The binder covered a mostly helical stretch of the target's surface, bordered by loops and a short piece of strand. Aromatic and small side chains lined this stretch, and several charged ones clustered at one end. The target was a PD-(D/E)XK endonuclease-like domain-containing protein from Cyanophyceae, possibly a single domain of it, and the binder was an 83-residue minibinder. All structures and binding effects described here were predicted by computation, and none was measured in an experiment.

Target sequence: MDISTGNSINSQVLRLFINADIVAKDKNGNPVLLVDIKTSTKDAQIHTKITDLLAQAHGNIPFGMLADIEKISIFKWGTEHWLEPICVLTTADTLSPYEPEFRKKRIFYDYFVSLMEAWLSDLAYQWQSSHPPFLEEIKKIGLLEKLDHGINEQGVDVVEVKLS

Starting binder sequence: RRRRRERLEEEKPGLHFQLISLKLKVYRAFWKIEEAEEEEEDEEDEEEIEQAEEEILLFAEEIKEVAEQLREVDEELREEEEE

A model of the two together, with the target as the first chain:
Amino acid sequence: MDISTGNSINSQVLRLFINADIVAKDKNGNPVLLVDIKTSTKDAQIHTKITDLLAQAHGNIPFGMLADIEKISIFKWGTEHWLEPICVLTTADTLSPYEPEFRKKRIFYDYFVSLMEAWLSDLAYQWQSSHPPFLEEIKKIGLLEKLDHGINEQGVDVVEVKLS
Amino acid sequence: RRRRRERLEEEKPGLHFQLISLKLKVYRAFWKIEEAEEEEEDEEDEEEIEQAEEEILLFAEEIKEVAEQLREVDEELREEEEE
Repeated sequence: MDISTGNSINSQVLRLFINADIVAKDKNGNPVLLVDIKTSTKDAQIHTKITDLLAQAHGNIPFGMLADIEKISIFKWGTEHWLEPICVLTTADTLSPYEPEFRKKRIFYDYFVSLMEAWLSDLAYQWQSSHPPFLEEIKKIGLLEKLDHGINEQGVDVVEVKLS
Repeated sequence: RRRRRERLEEEKPGLHFQLISLKLKVYRAFWKIEEAEEEEEDEEDEEEIEQAEEEILLFAEEIKEVAEQLREVDEELREEEEE
């Protein structure tokens, strides 16, 4: 097999060389959400990166999330307008239960990643809140059922996806 | 065999949450140091910096322990799948 993009394929597993800040997996270990985190809102190519990653996965990863200090934008593969977010959340409203001074502090990258992990874990298990921020919105787009009882992983460069 | 796999799968999410919680504590301690250094220094700020530095060392050690436990759980789960 000769792979020009750094991705490799075999009969049962697709290996993707993806630089994602967080990968959320469902209860069966399948990746269901790719998260890209930026501490600056100035990069015009930020939106394109997450949609490119979903395209590289060939529909095997249903959701992408782009988070910056102001907004969390969620994309769903396979919808009519999948290159546009289907849900946009205010980051401060999302993360303030985990950092009450979110609007007052400078939030460096590693801290931001850990706050996002806390929220995603709370959506999956409700460790800190019986009603994590935006639970109903995450449920409505079909993401909550994918996250339920799953685990998120930080700093992933290679994602394995089982081909159905 | 099923009982062991079920126990490992029940432990993994809790260990993962502990790891996230410890990371947040470390980063909050770093913020305390940064805020103290940005203000005019006095003796009370120096004590707060020293306490935050001690917290960072403590939580970093706990992070290593939890990460090792999580690594062990992952390896045991991988071994169960190979059967």

The binder met the target through its first helix, where all the edits lay. Near one end, binder Pro13 and Phe17 rested on target Tyr125 and Trp127, while binder Lys12 and His16 leaned on target Ile151. In the middle, binder Leu24, Tyr27 and Arg28 surrounded target Tyr111. Farther along, binder Trp31 and Glu34 reached the target loop carrying Lys105 and Arg106. A script chose the edits, applying each set to the current lead, which at first was this starting design.

With G14I/K23Y/Y27I, predicted affinity fell sharply. Binder Gly14 had only grazed target Trp127, Lys23 had hydrogen-bonded to target Gln154, and Tyr27 had lain across target Phe108, Asp110, Tyr111 and Ser114. The edited binder could not be placed reliably on the target, so its new contacts were unknown and no single edit could be blamed. The starting design remained the current lead.

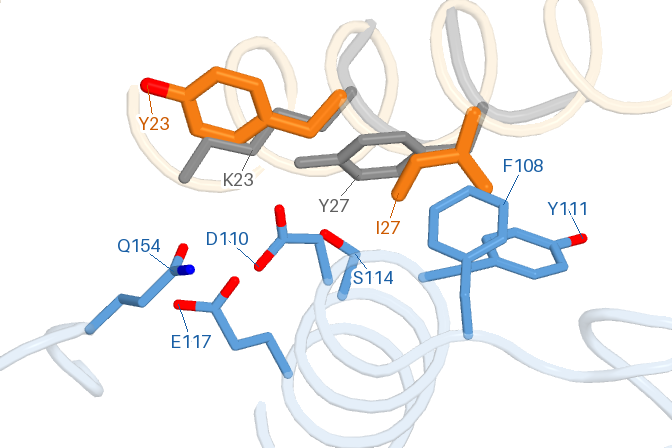
Y27I and K23Y laid onto the earlier pose near target Phe108, Tyr111 and Gln154, with old side chains in gray, new ones in orange and target residues in blue. Throughout, dashed lines are the polar contacts of just the one model drawn; a bond that most other predictions lack is treated as absent in the text.

I20V/W31Y/E34R left predicted binding essentially unchanged. Binder Val20 sat on target Glu117 and Ala118 just as isoleucine had. Binder Tyr31 kept the tryptophan's contacts with target Lys105 and Phe108, added Tyr111, and hydrogen-bonded to the backbone of Arg106 and Phe108. Binder Arg34, however, put a positive charge beside target Arg106, where glutamate had formed a salt bridge. Elsewhere, binder Lys23 paired with target Glu117. Gains and losses may have cancelled, and the edits were not kept.

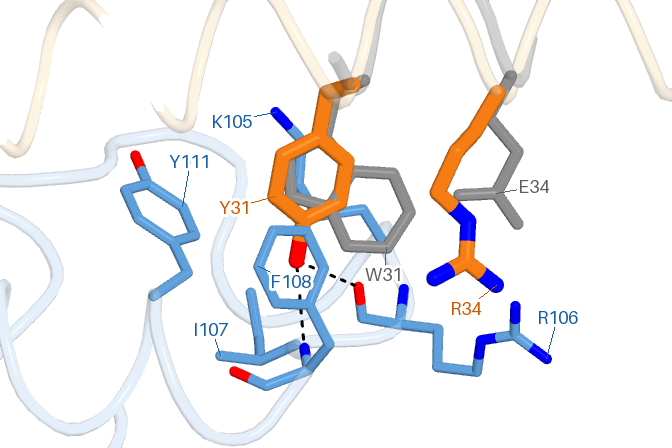
W31Y and E34R beside target Lys105, Arg106, Phe108 and Tyr111.

Predicted affinity rose with P13A/G14R/L24I. Binder Ala13 stayed against target Tyr125, and Arg14 lay on target Trp127, which glycine had hardly reached. Binder Ile24 took over the leucine's contacts with target Tyr111, Ser114 and Leu115. Elsewhere, binder Phe17 gained target Ala118 and Arg28 formed a salt bridge with target Glu99, although Lys23 lost its hydrogen bond. Proline and glycine both tend to destabilize the interior of a helix, so replacing them plausibly helped, as might arginine's long side chain covering an indole ring. This design became the current lead.

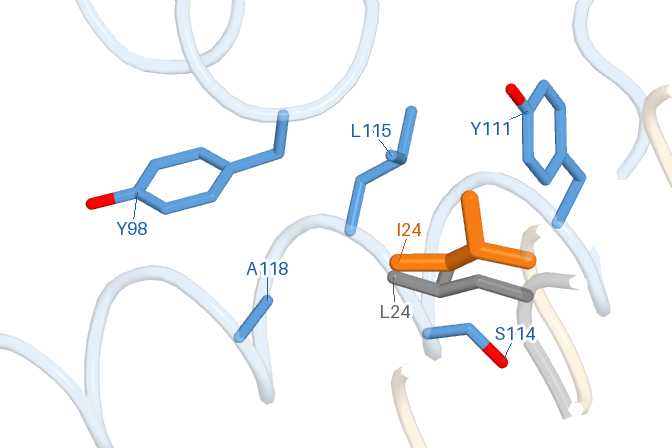
L24I among target Tyr98, Tyr111, Ser114, Leu115 and Ala118.

The E9Y/F17L/E34F design was expected to reduce affinity. Binder position 9 stayed at the fringe, trading a glancing contact with target Tyr125 for equally faint ones around target Lys27 and Ile151. Binder Leu17 still touched target Ser121 and Trp127 and added Tyr125, but lost Ala118. Phe34 gave up the salt bridge to target Arg106 and found no stable partner. Binder Arg14 also came off target Trp127, and Ile24 off target Leu115, suggesting a looser fit along the helix. The edits were dropped.

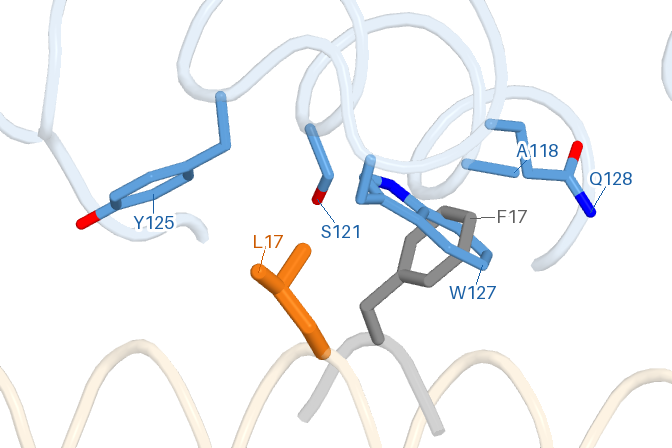
F17L near target Ala118, Ser121, Tyr125 and Trp127.

For E10Y/F17Y/I20T, predicted binding was improved. Binder Glu10 had scarcely reached target Tyr125 and Trp127, whereas Tyr10 settled against both rings. Binder Tyr17 retained the phenylalanine's contacts with target Ala118, Ser121 and Trp127, and its hydroxyl allowed a hydrogen bond to target Gln128. The smaller, more polar Thr20 kept target Glu117 and Ala118 and added Ser114. The gain came despite the loss of the salt bridge from binder Glu34. Added aromatic packing and the new hydrogen bond were likely contributors, though their shares could not be separated. All three edits passed into the current lead.

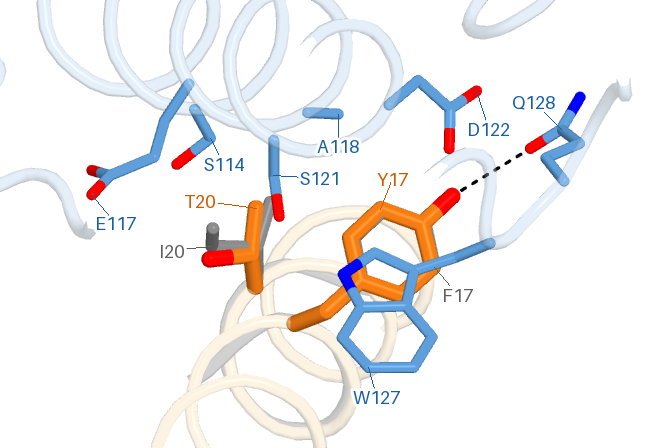
F17Y and I20T facing target Ser114, Glu117, Ala118, Ser121, Trp127 and Gln128.

Y10F made no appreciable difference to predicted affinity. Binder Phe10 covered target Tyr125 and Trp127 as tyrosine had, and far along the helix Trp31 lost touch with target Arg106. The hydroxyl at position 10 therefore seemed dispensable, with the ring supplying the contact. The current lead kept Tyr10.

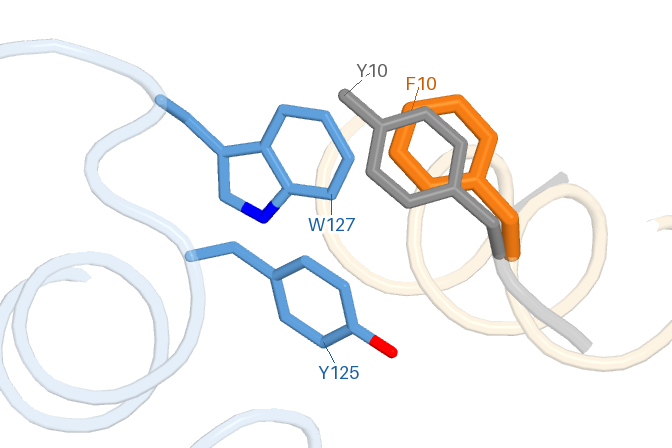
Y10F against target Tyr125 and Trp127.

A large fall in predicted affinity followed A13I/R14K/K23I. Binder Ile13 reached target Ile151 as well as Tyr125, Lys14 stayed on target Trp127, and Ile23 only brushed target Ser114, as lysine had. The losses lay at neighboring positions: binder Lys12 left target Ile151, Tyr17 lost its hydrogen bond to target Gln128, and Thr20 left target Ser114. Binder Tyr27 did gain target Phe108. The bulkier, branched residue at 13 may have shifted the helix, but it was not tested alone. None of these edits was retained.

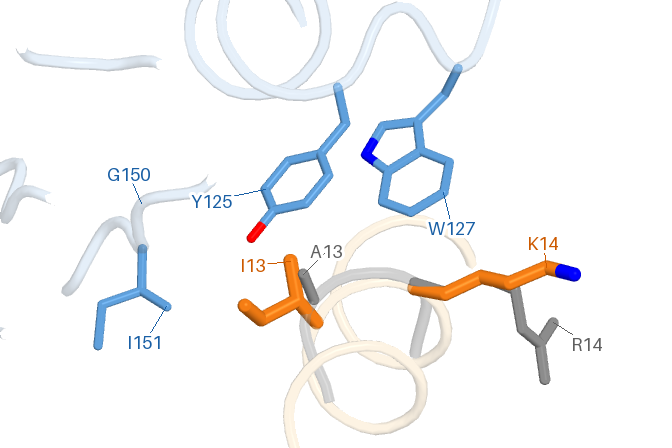
A13I and R14K near target Tyr125, Trp127, Gly150 and Ile151.

After K12G, predicted binding was about the same. Binder Lys12 had rested on target Ile151, and glycine made no lasting contact, while binder Tyr27 picked up target Phe108. The lysine's contact apparently contributed little, and the current lead stayed as it was.

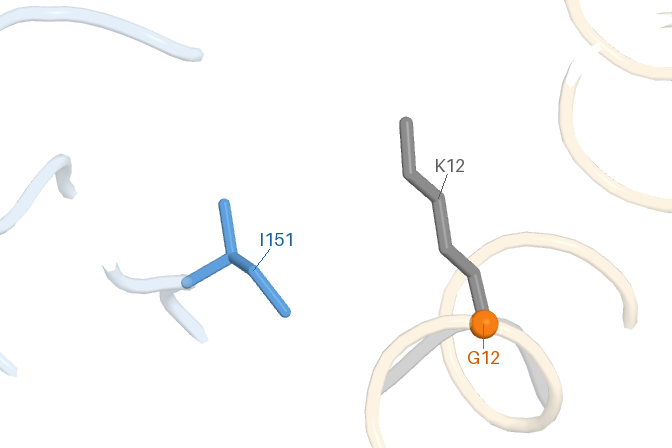
K12G beside target Ile151.

The single edit Y27Q was expected to enhance affinity. Binder Tyr27 had touched target Asp110 and Tyr111, whereas glutamine touched only Tyr111. Beyond it, binder Trp31 exchanged target Arg106 for Glu99, and Glu35 formed a salt bridge with target Lys105. In the other direction, binder Thr20 lost target Glu117 and Ile24 lost target Ser114. The benefit thus seemed indirect: a slim, flexible, polar side chain may have let this end of the helix settle better against the charged loop. The design became the current lead.

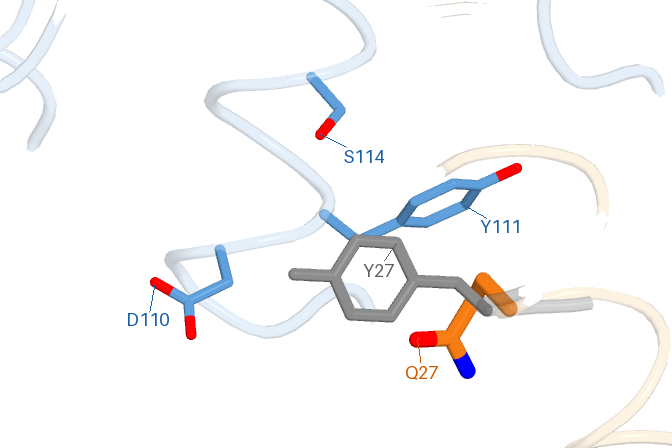
Y27Q next to target Asp110, Tyr111 and Ser114.

Y17F/I24L/Q27Y, which restored three starting residues, lowered predicted affinity greatly. Binder Phe17 could not hydrogen-bond to target Gln128 and also lost Ala118. Leu24 added target Ser114, and Tyr27 spread over target Phe108, Asp110 and Tyr111. Binder Trp31 moved from target Glu99 to Phe108, and the salt bridge from binder Glu35 to target Lys105 gave way to one from Glu34 to target Arg106. Undoing Y27Q probably accounted for part of the fall, and losing the hydroxyl at 17 may have added to it. The reversions were discarded.

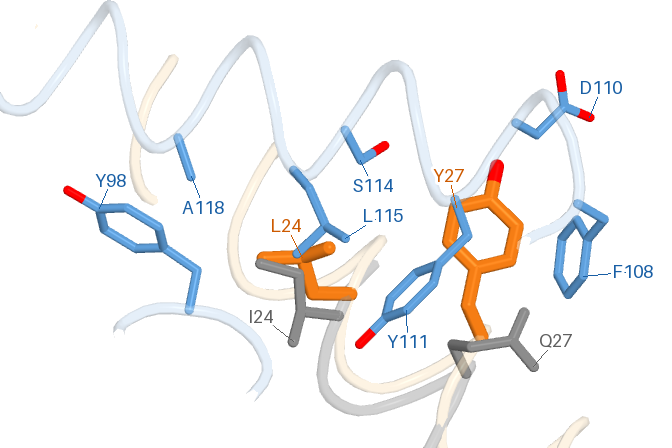
I24L and Q27Y around target Phe108, Asp110, Tyr111, Ser114 and Leu115.

Predicted binding was much reduced by R14H/K23G/R28Y. Binder Arg14 had covered target Trp127, and Lys23 had only skimmed target Ser114 and Gln154. Binder Arg28 had made a hydrogen bond to the backbone of target Tyr98 and a salt bridge with Glu99. No dependable bound structure emerged for this design. Tyrosine could not supply that salt bridge, and glycine may have weakened the helix, but both explanations remained conjecture. The current lead was retained.

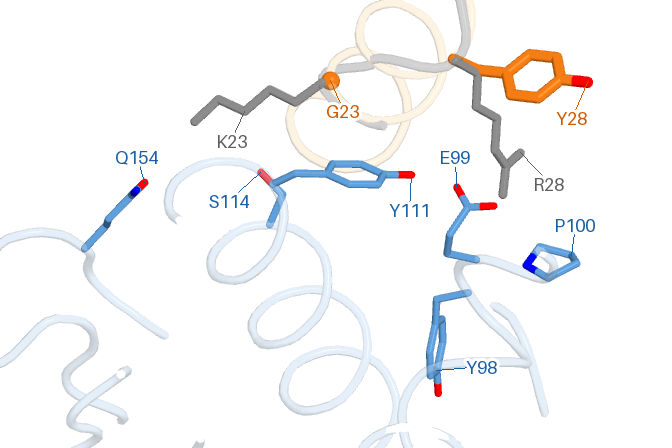
R28Y and K23G laid onto the earlier pose near target Tyr98, Glu99, Tyr111, Ser114 and Gln154.

H16N/K23V/I24M was expected to reduce affinity. Binder His16 had rested on target Ile151, which the shorter asparagine hardly reached. Val23 remained marginal near target Ser114, while Met24 kept target Tyr111 and Leu115 and added Ser114. Weaker packing at 16 was a possible cause, as was the modest helix-forming tendency of asparagine and valine, but the contacts changed too little to settle the matter. These edits were set aside.

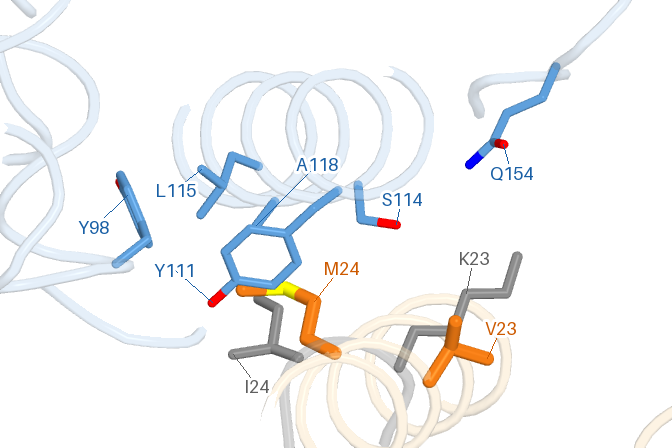
I24M and K23V near target Tyr111, Ser114, Leu115 and Gln154.

Predicted affinity fell with H16I/Y17H/Q27Y. Binder Ile16 made only faint contact with target Glu117, Ile151 and Asn152. His17 held on to target Trp127 but lost Ala118, Ser121 and the hydrogen bond to Gln128, perhaps because it was too short to span them. Tyr27 again touched target Asp110 as well as Tyr111. Binder Trp31 left target Glu99, Ile107 and Tyr111 for Arg106, and binder Glu35 sat near the like-charged target Glu101, further suggesting that residue 27 influenced how this end lay. The current lead did not change.

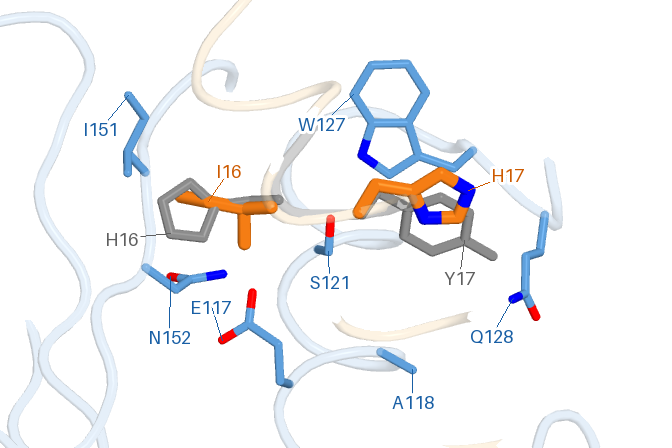
Y17H and H16I near target Ala118, Ser121, Trp127, Gln128 and Ile151.

With A13P alone, predicted binding was reduced. Binder Pro13 touched target Tyr125 just as alanine had, but one turn away Tyr17 lost target Ser121 and its hydrogen bond to Gln128. Proline lacks a backbone amide hydrogen and can bend a helix, so it probably displaced Tyr17. This also suggested that P13A had contributed to the earlier gain. Ala13 was kept.

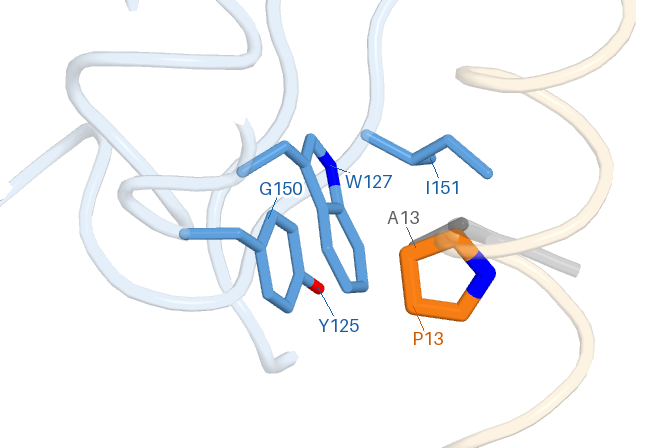
A13P near target Tyr125, Trp127 and Ile151.

Y10V/K12Y/Y17V brought a steep drop in predicted affinity. Binder Tyr10 and Tyr17 had both lain against target Trp127, with Tyr17 also bonding to Gln128, and Lys12 had touched target Ile151. The edited binder had no trustworthy pose. Replacing both rings with short valines probably removed much of the packing at this end, though a clash from Tyr12 could not be excluded. The edits were not adopted.

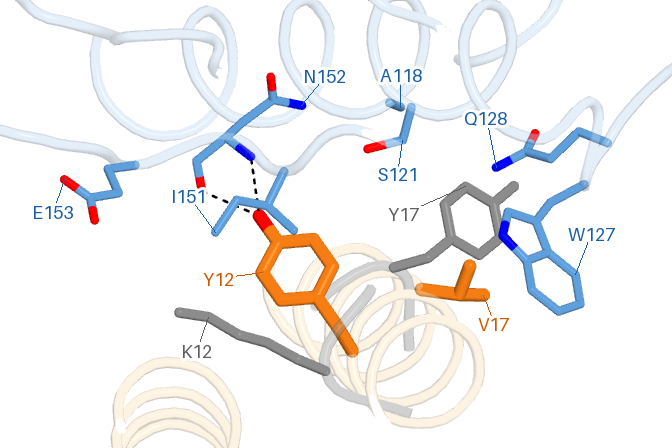
Y17V and K12Y laid onto the earlier pose near target Ser121, Trp127, Gln128 and Ile151.

The best design overall was the lead produced by Y27Q, which carried E10Y/P13A/G14R/F17Y/I20T/L24I/Y27Q. Its predicted affinity was far higher than that of the starting design, and its interface was modelled with confidence.

Final binder sequence: RRRRRERLEYEKARLHYQLTSLKIKVQRAFWKIEEAEEEEEDEEDEEEIEQAEEEILLFAEEIKEVAEQLREVDEELREEEEE

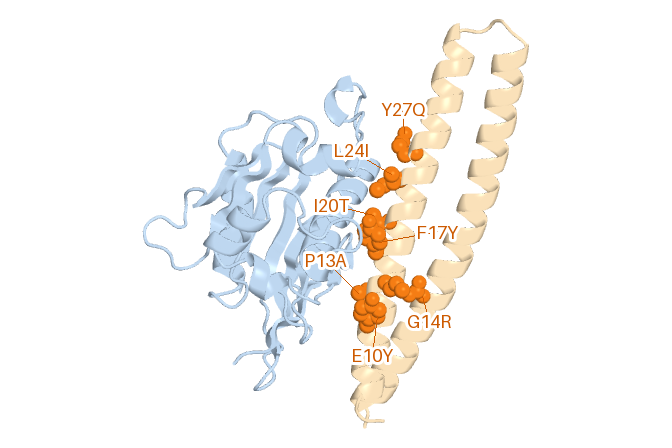
The whole final complex, with the target in pale blue, the binder in pale orange and the side chains that differ from the start as orange spheres.

The predictions favored a binder that covered target Tyr125 and Trp127 from a regular helix. That meant an aromatic ring at binder position 10, either tyrosine or phenylalanine, a small alanine at 13, arginine at 14, and tyrosine at 17 to reach target Gln128. In the middle, they favored His16 on target Ile151, a compact Thr20 over target Ser114 and Ala118, and a hydrophobic Ile24 on target Tyr111 and Leu115. At the charged end, glutamine was preferred to tyrosine at 27, with Arg28 paired to target Glu99, Trp31 against the loop and Glu35 paired to target Lys105. Binder Lys12's contact appeared optional.

The clearest things to avoid were proline at binder position 13 and tyrosine at 27. Designs that shortened Tyr17 or replaced His16, Lys23 or Arg28 also had lower predicted affinity, although those edits always came with others, which left their individual effects uncertain.